Side-chain choices in a minibinder against an RCK C-terminal domain-containing protein

How does a small helical protein cover a surface that is partly oily and partly charged? Burying hydrophobic side chains generally pays, but every polar group that loses its water needs a new partner. Our target, an RCK C-terminal domain-containing protein from Methanocorpusculaceae, poses this problem at a site where isoleucine, leucine and methionine lie among charged residues and loops.

The target sequence, which may be one domain of the protein, is: MDIQQDGPRPLSHITVTDEVIAYMDKRGGDFRISTSCSGPTLMPIKITPVKPSDIPIKAGDHLIYISRYQVQWISEINMRLVPRILYTENDDL

Our starting design is a minibinder of 92 residues: LHFLKGESEEFFRKLRRFMKFQGISYSKFEAIDRNFVTASPSDALRDLAFLKRELMKLAGASSGNARDLFRDFVIFTEAFYNFVRDIYFGNN

All the structures and outcomes that follow are predictions from a structural model, plausible but untested by experiment.

The binder meets the target with helices 1 and 4. Helix 1 reaches the target's Arg27, Ile47 and the backbone of Ile85 and Thr88, while helix 4 lies across Met43, Ile47 and the stretch from Pro83 to Leu86. Each step makes one mutation in the running best, and only an improvement is carried forward.

1. Glu10→Tyr, in helix 1, gives a poorer predicted binder than the starting design. The glutamate forms a salt bridge with the target's Arg27, which a neutral tyrosine cannot do. That loss is a plausible cause, but the variant cannot be placed reliably on the target, so we cannot say what the ring does. Glu10 stays.

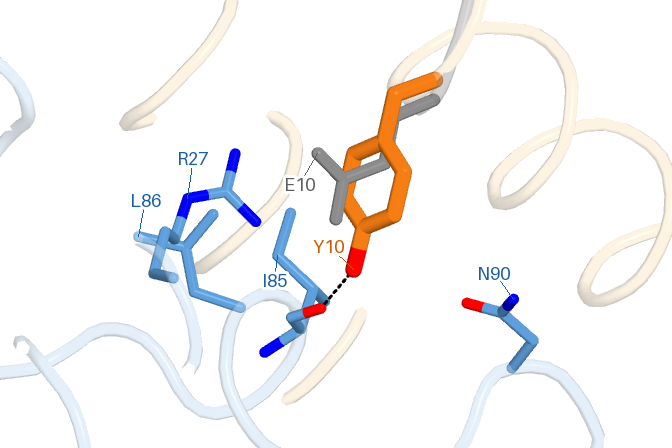
Glu10→Tyr beside target Arg27, Ile85, Leu86 and Asn90, with the old side chain in gray, the new one in orange and target residues in blue. Here and below, any dashes link polar atoms that lie close in one sampled model; the text follows the consensus of the predictions, so the two can differ.

2. With Phe83→Ser, in helix 4, predicted affinity rises. The phenylalanine rests against Ile47 and Pro49 in a target loop, whereas serine hydrogen-bonds to the backbone of Ile47. Nearby, the binder's Asp86 gains a salt bridge with target Lys51. A small polar side chain probably lets the helix settle more comfortably against this loop. The variant becomes the running best.

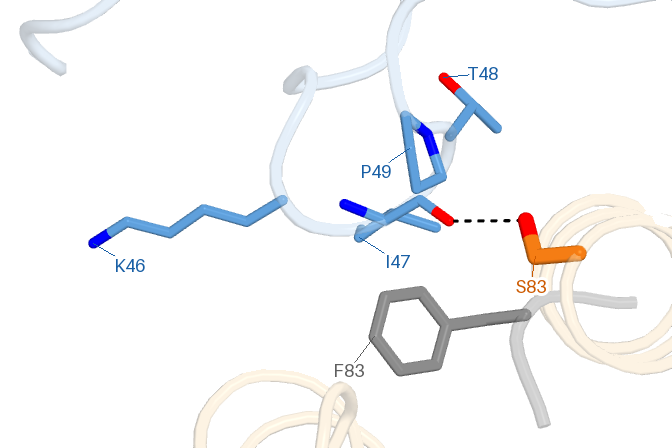
Phe83→Ser with target Lys46, Ile47, Thr48 and Pro49.

3. Glu7→Ile, in helix 1, is predicted to be harmful. In the running best, this glutamate pairs with the target's Arg27 and leans against Lys46 and Ile47. Isoleucine keeps only the Ile47 contact. Elsewhere, binder Ile87 meets target Pro49, while binder Asp72 loses contact with target Ile85. Hydrophobic surface seems a poor substitute for the salt bridge, and we keep Glu7.

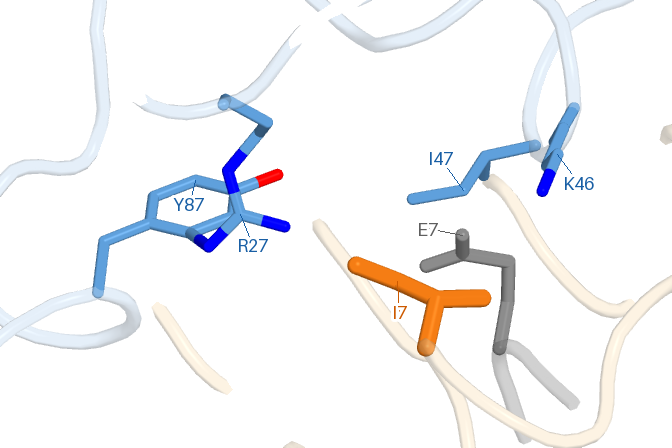
Glu7→Ile with target Arg27, Lys46, Ile47 and Tyr87.

4. Phe73→Ser, in helix 4, is computed to be unfavorable. The ring lies against the target's Ile85, which serine hardly reaches, and binder Asp72 loses its contact with that residue too. The binder's Phe11 and Lys14 now meet Ile85, and Lys14 adds a hydrogen bond to the backbone of target Leu86, but these gains apparently fail to compensate. Phe73 remains.

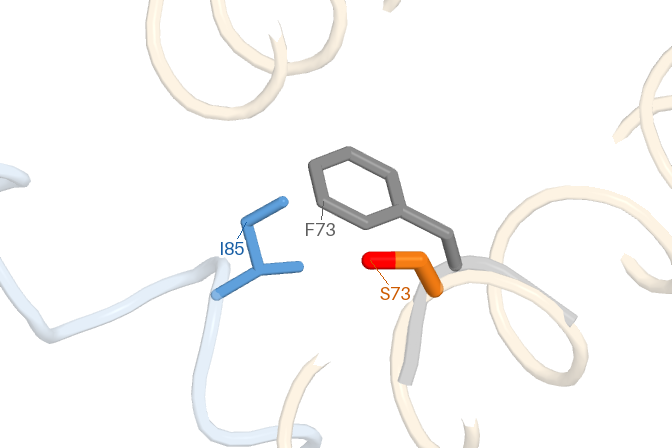
Phe73→Ser beside target Ile85.

5. Predicted affinity falls with Glu7→Asp. Aspartate preserves the salt bridge to target Arg27 and the contact with Ile47, but it is one methylene shorter and no longer touches Lys46. Taken with the isoleucine result, this suggests that the position needs both the charge and the reach of glutamate, which stays in place.

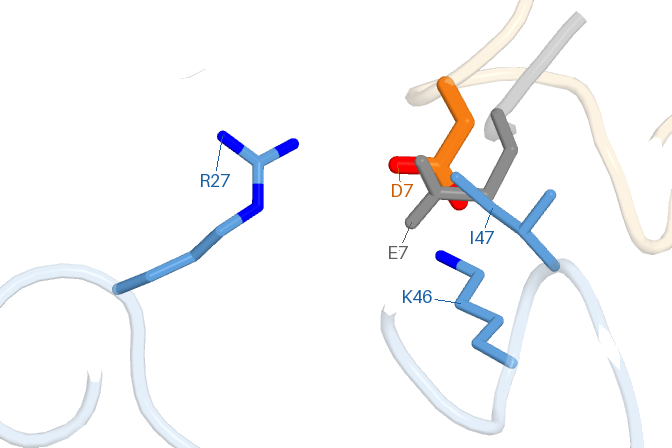
Glu7→Asp with target Arg27, Lys46 and Ile47.

6. Glu78→Asn, in helix 4, is predicted to be damaging. The glutamate sits against Cys37 in a target loop and hydrogen-bonds to its backbone. Asparagine makes no consistent contact with the target. Although its amide can form hydrogen bonds, it may be too short to reach this loop. The running best is unchanged.

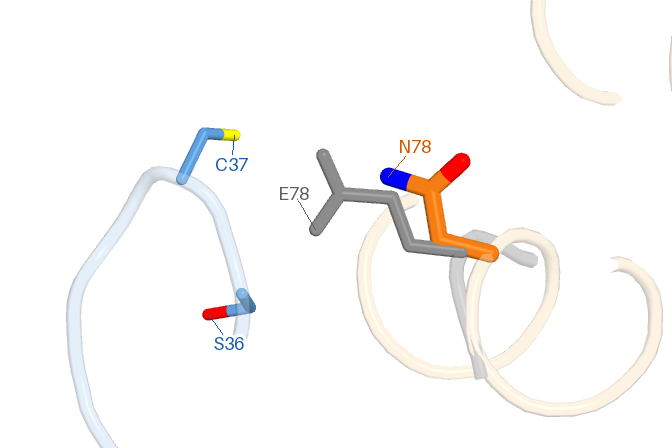
Glu78→Asn with target Ser36 and Cys37.

7. Asp68→Glu, also in helix 4, is predicted to be tolerated, faring about the same as the running best. Either acid forms a salt bridge with the target's Arg84, and the longer glutamate also lies along that arginine. Binder Phe21 gains contact with target Leu93. The added contacts bring no evident benefit, so Asp68 is retained.

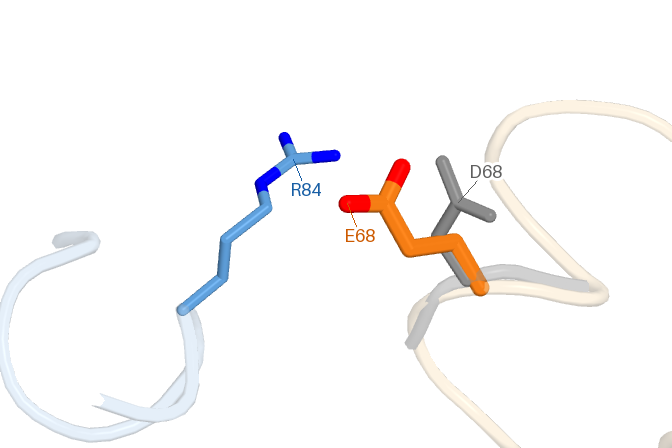
Asp68→Glu beside target Arg84.

8. The variant with Leu69→Lys, one residue along helix 4, is a poorer predicted binder. Leucine nestles against the target's Arg84 and Leu93, while lysine keeps only Leu93. A likely explanation is that a flexible, positively charged chain makes a worse neighbor for the arginine than a neutral, hydrophobic one. We keep Leu69.

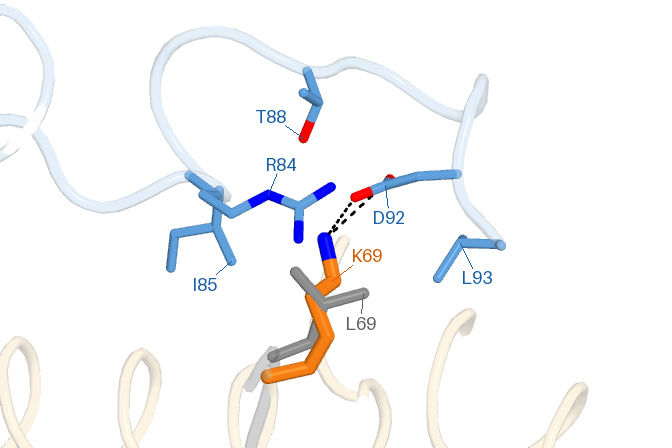
Leu69→Lys with target Arg84, Ile85, Thr88, Asp92 and Leu93.

9. Glu78→Thr is computed to be unfavorable. Like asparagine, threonine gives up the contact and backbone hydrogen bond with target Cys37 and finds no lasting replacement. Both substitutes are shorter than glutamate and both are neutral, so we cannot tell whether length or charge matters more. Glu78 stays.

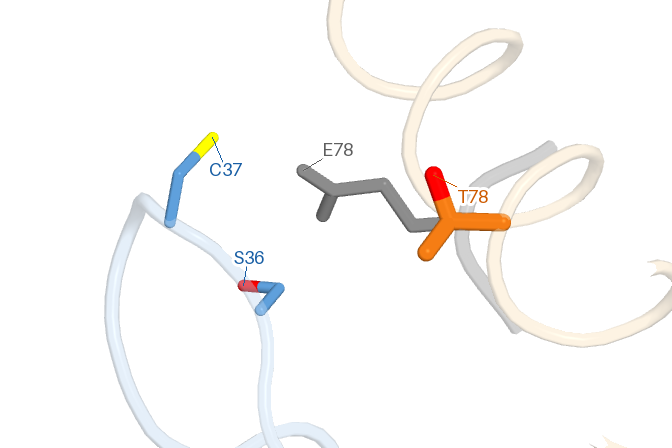
Glu78→Thr with target Ser36 and Cys37.

10. For Lys14→Ile, in helix 1, predicted affinity falls. Lysine donates a hydrogen bond to the backbone of target Ile85 and rests against Asn90, whereas isoleucine only grazes Ile85. The useful partner here appears to be the backbone carbonyl, to which a short hydrocarbon side chain has little to offer. Lys14 remains.

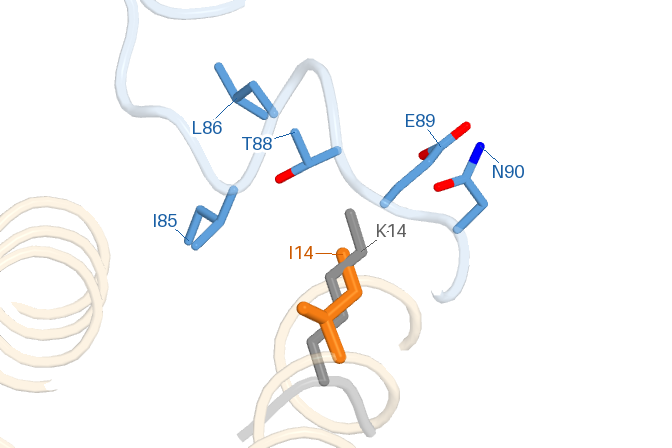
Lys14→Ile with target Ile85, Leu86, Thr88, Glu89 and Asn90.

11. Asn92→Phe, in the loop at the binder's C-terminus, is predicted to be harmful. Neither side chain keeps up any contact with the target, so the contacts do not explain this result. The mutation is dropped.

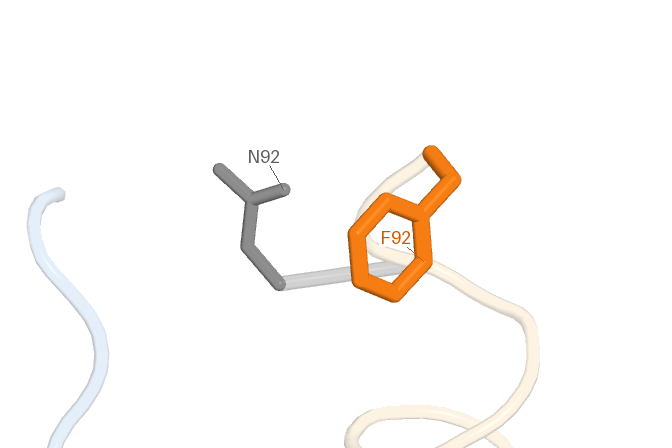
Asn92→Phe, with the old binder laid onto the new pose and no target residue close enough to draw.

12. Phe21→Lys, in helix 1, is predicted to be advantageous. Phenylalanine only brushes Leu93, the last residue of the target chain, but lysine hydrogen-bonds to its backbone. Binder Lys14 also comes into contact with Leu93. With Asp91 and Asp92 just before it, this end of the target is acidic, and probably suits a long, positively charged donor. Lys21 joins Ser83 in the running best.

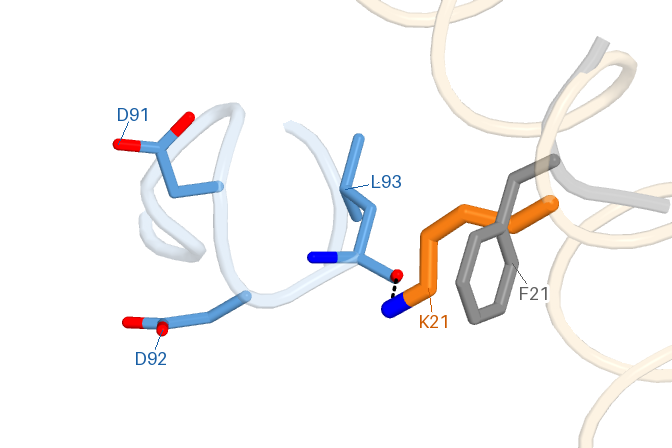
Phe21→Lys with target Asp91, Asp92 and Leu93.

13. Ser83→Gln yields a poorer predicted binder. Serine's hydrogen bond to the backbone of target Ile47 gives way to one with the backbone of Lys46. Glutamine also touches target Pro49, and binder Ile75 gains contact with target Met43. Since phenylalanine and glutamine both trail serine, small size or the particular bond to Ile47 may be what counts. We keep Ser83.

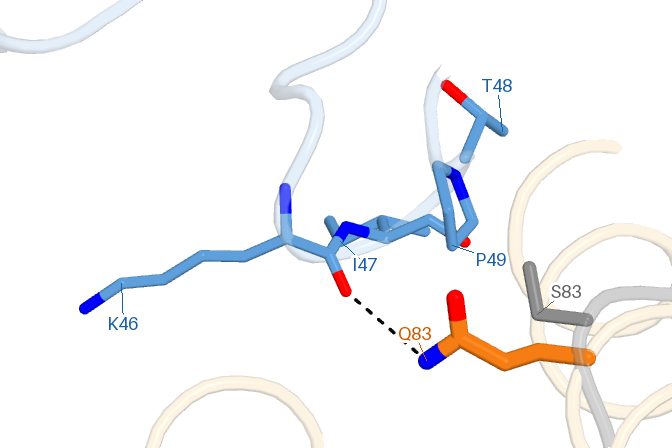
Ser83→Gln with target Lys46, Ile47, Thr48 and Pro49.

14. With Leu69→Glu, predicted affinity falls sharply. Glutamate forms a salt bridge with target Arg84 but gives up leucine's close fit against Arg84 and Leu93. The losses spread: binder Lys14 no longer touches target Leu93, binder Lys21 loses its hydrogen bond there, and binder Asp72 parts from target Ile85. Leucine may help hold the target's tail in place, while a negative charge may push that acidic tail away. Leu69 stays.

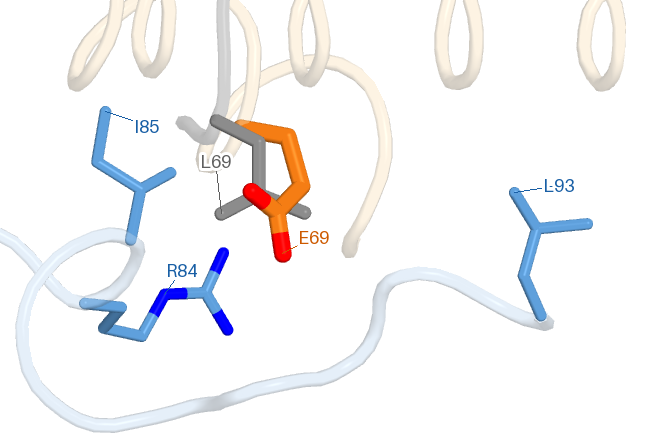
Leu69→Glu with target Arg84, Ile85 and Leu93.

15. Lys21→Glu is predicted to be damaging. The hydrogen bond to the backbone of target Leu93 disappears, leaving only a glancing contact with Asn90. Like phenylalanine, a charged glutamate side chain has no hydrogen bond to donate, and it is probably also repelled by the target's nearby aspartates. The running best keeps Lys21.

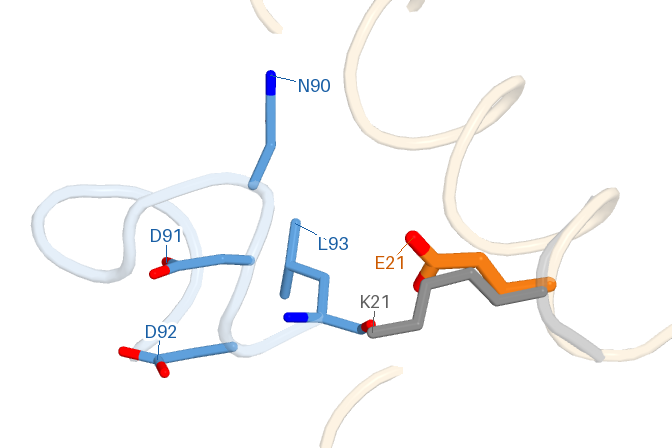
Lys21→Glu with target Asn90, Asp91, Asp92 and Leu93.

16. Phe76→Ile, in the middle of helix 4, gives a far better predicted binder. Phenylalanine contacts the target's hydrophobic patch of Met43, Ile47, Pro83, Ile85 and Leu86. Isoleucine keeps all of these except Ile47 and adds nothing new, so the contacts alone do not explain so large a gain. Perhaps the compact, branched side chain fits a space that the ring crowds. Ile76 is carried forward with Lys21 and Ser83.

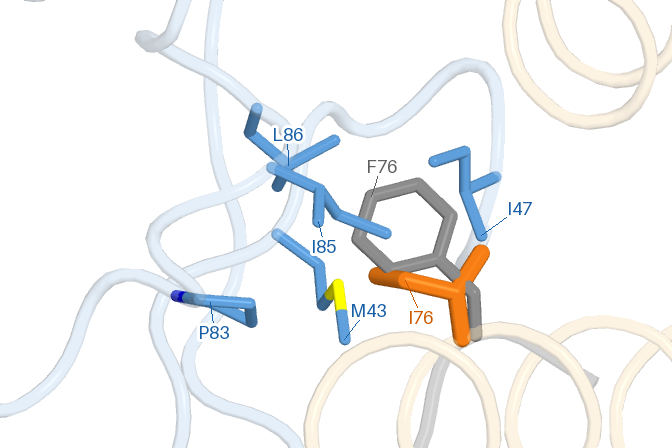
Phe76→Ile with target Met43, Ile47, Pro83, Ile85 and Leu86.

17. Leu69→Tyr is predicted to be harmless, with no clear gain. Tyrosine maintains the contact with target Leu93 and exchanges Arg84 for Ile85, while the binder's Asp68 and Asp72 gain salt bridges with Arg84. Set beside lysine and glutamate, this suggests that the position accepts different shapes if they are uncharged and largely hydrophobic. Leu69 remains in the running best.

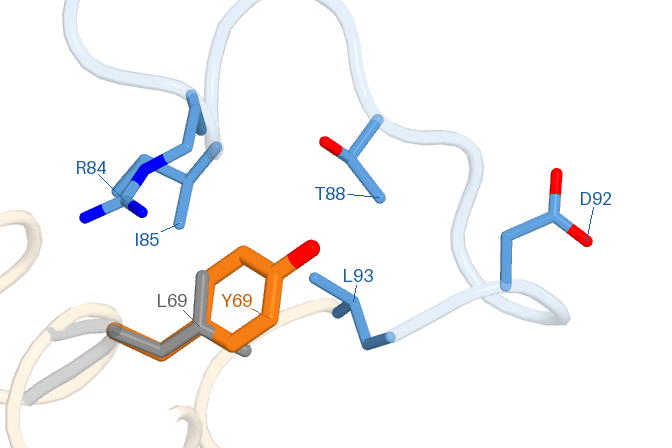
Leu69→Tyr with target Arg84, Ile85, Thr88, Asp92 and Leu93.

18. Ile76→Tyr is computed to be unfavorable. Tyrosine still meets the target's Met43, Ile85 and Leu86, but it loses Pro83 and extends to Ile47. Binder Glu78 also gains contact with target Cys37. Both aromatic residues tried here reach Ile47 and both trail isoleucine, which supports the idea that a ring is too bulky for this spot. Ile76 stays.

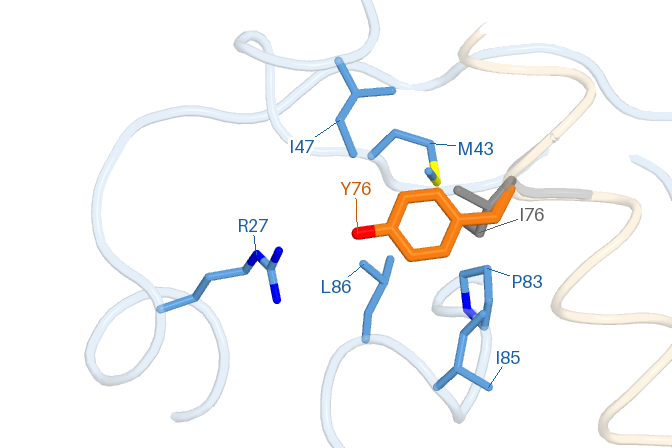
Ile76→Tyr with target Arg27, Met43, Ile47, Pro83, Ile85 and Leu86.

19. Arg17→Tyr, in helix 1, leaves predicted affinity about the same. Arginine lies against target Asn90 and forms a salt bridge with Asp91, while tyrosine touches both without the charge pairing. The ring's contact may offset the lost bridge, or the bridge may contribute little. Arg17 is retained.

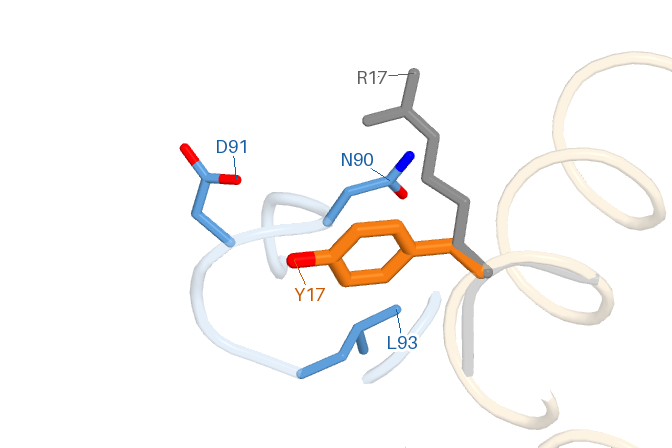
Arg17→Tyr with target Asn90, Asp91 and Leu93.

The best design of the series carries Phe21→Lys, Phe76→Ile and Phe83→Ser. It is a far better predicted binder than the starting design, and its interface is modelled with confidence.

Its sequence is: LHFLKGESEEFFRKLRRFMKKQGISYSKFEAIDRNFVTASPSDALRDLAFLKRELMKLAGASSGNARDLFRDFVIITEAFYNSVRDIYFGNN

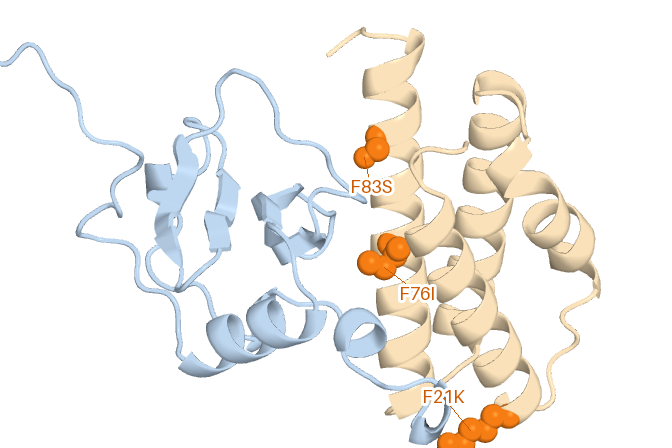
The whole final complex, with the target in pale blue, the binder in pale orange and the side chains that differ from the start as orange spheres.

So what does this target want from a binder? Along helix 4, the predictions favor a hydrophobic center of the proper size. That means isoleucine rather than an aromatic ring at position 76, facing the patch around target Met43 and Leu86, and phenylalanine at 73 to cover target Ile85. Position 69 does best with an uncharged residue, leucine or tyrosine, against target Leu93.

Around that center, the predictions favor polar side chains that can reach the target's backbone: a small serine at binder position 83 for Ile47, and lysines at 14 and 21 for the stretch from Ile85 to Leu93. Glutamate is preferred at 78, although its bond to target Cys37 is not a steady feature of the final model. Glutamates at 7 and 10 pair with target Arg27, while binder positions 17 and 68 each tolerate the one alternative tried.

The predictions argue against bulk at binder positions 76 and 83, shorter side chains at 7, 14, 73 and 78, and removing the acid at 10. They also disfavor a negative charge at 21, facing the target's acidic tail, and either charge at 69, where glutamate is especially costly even though it forms a salt bridge.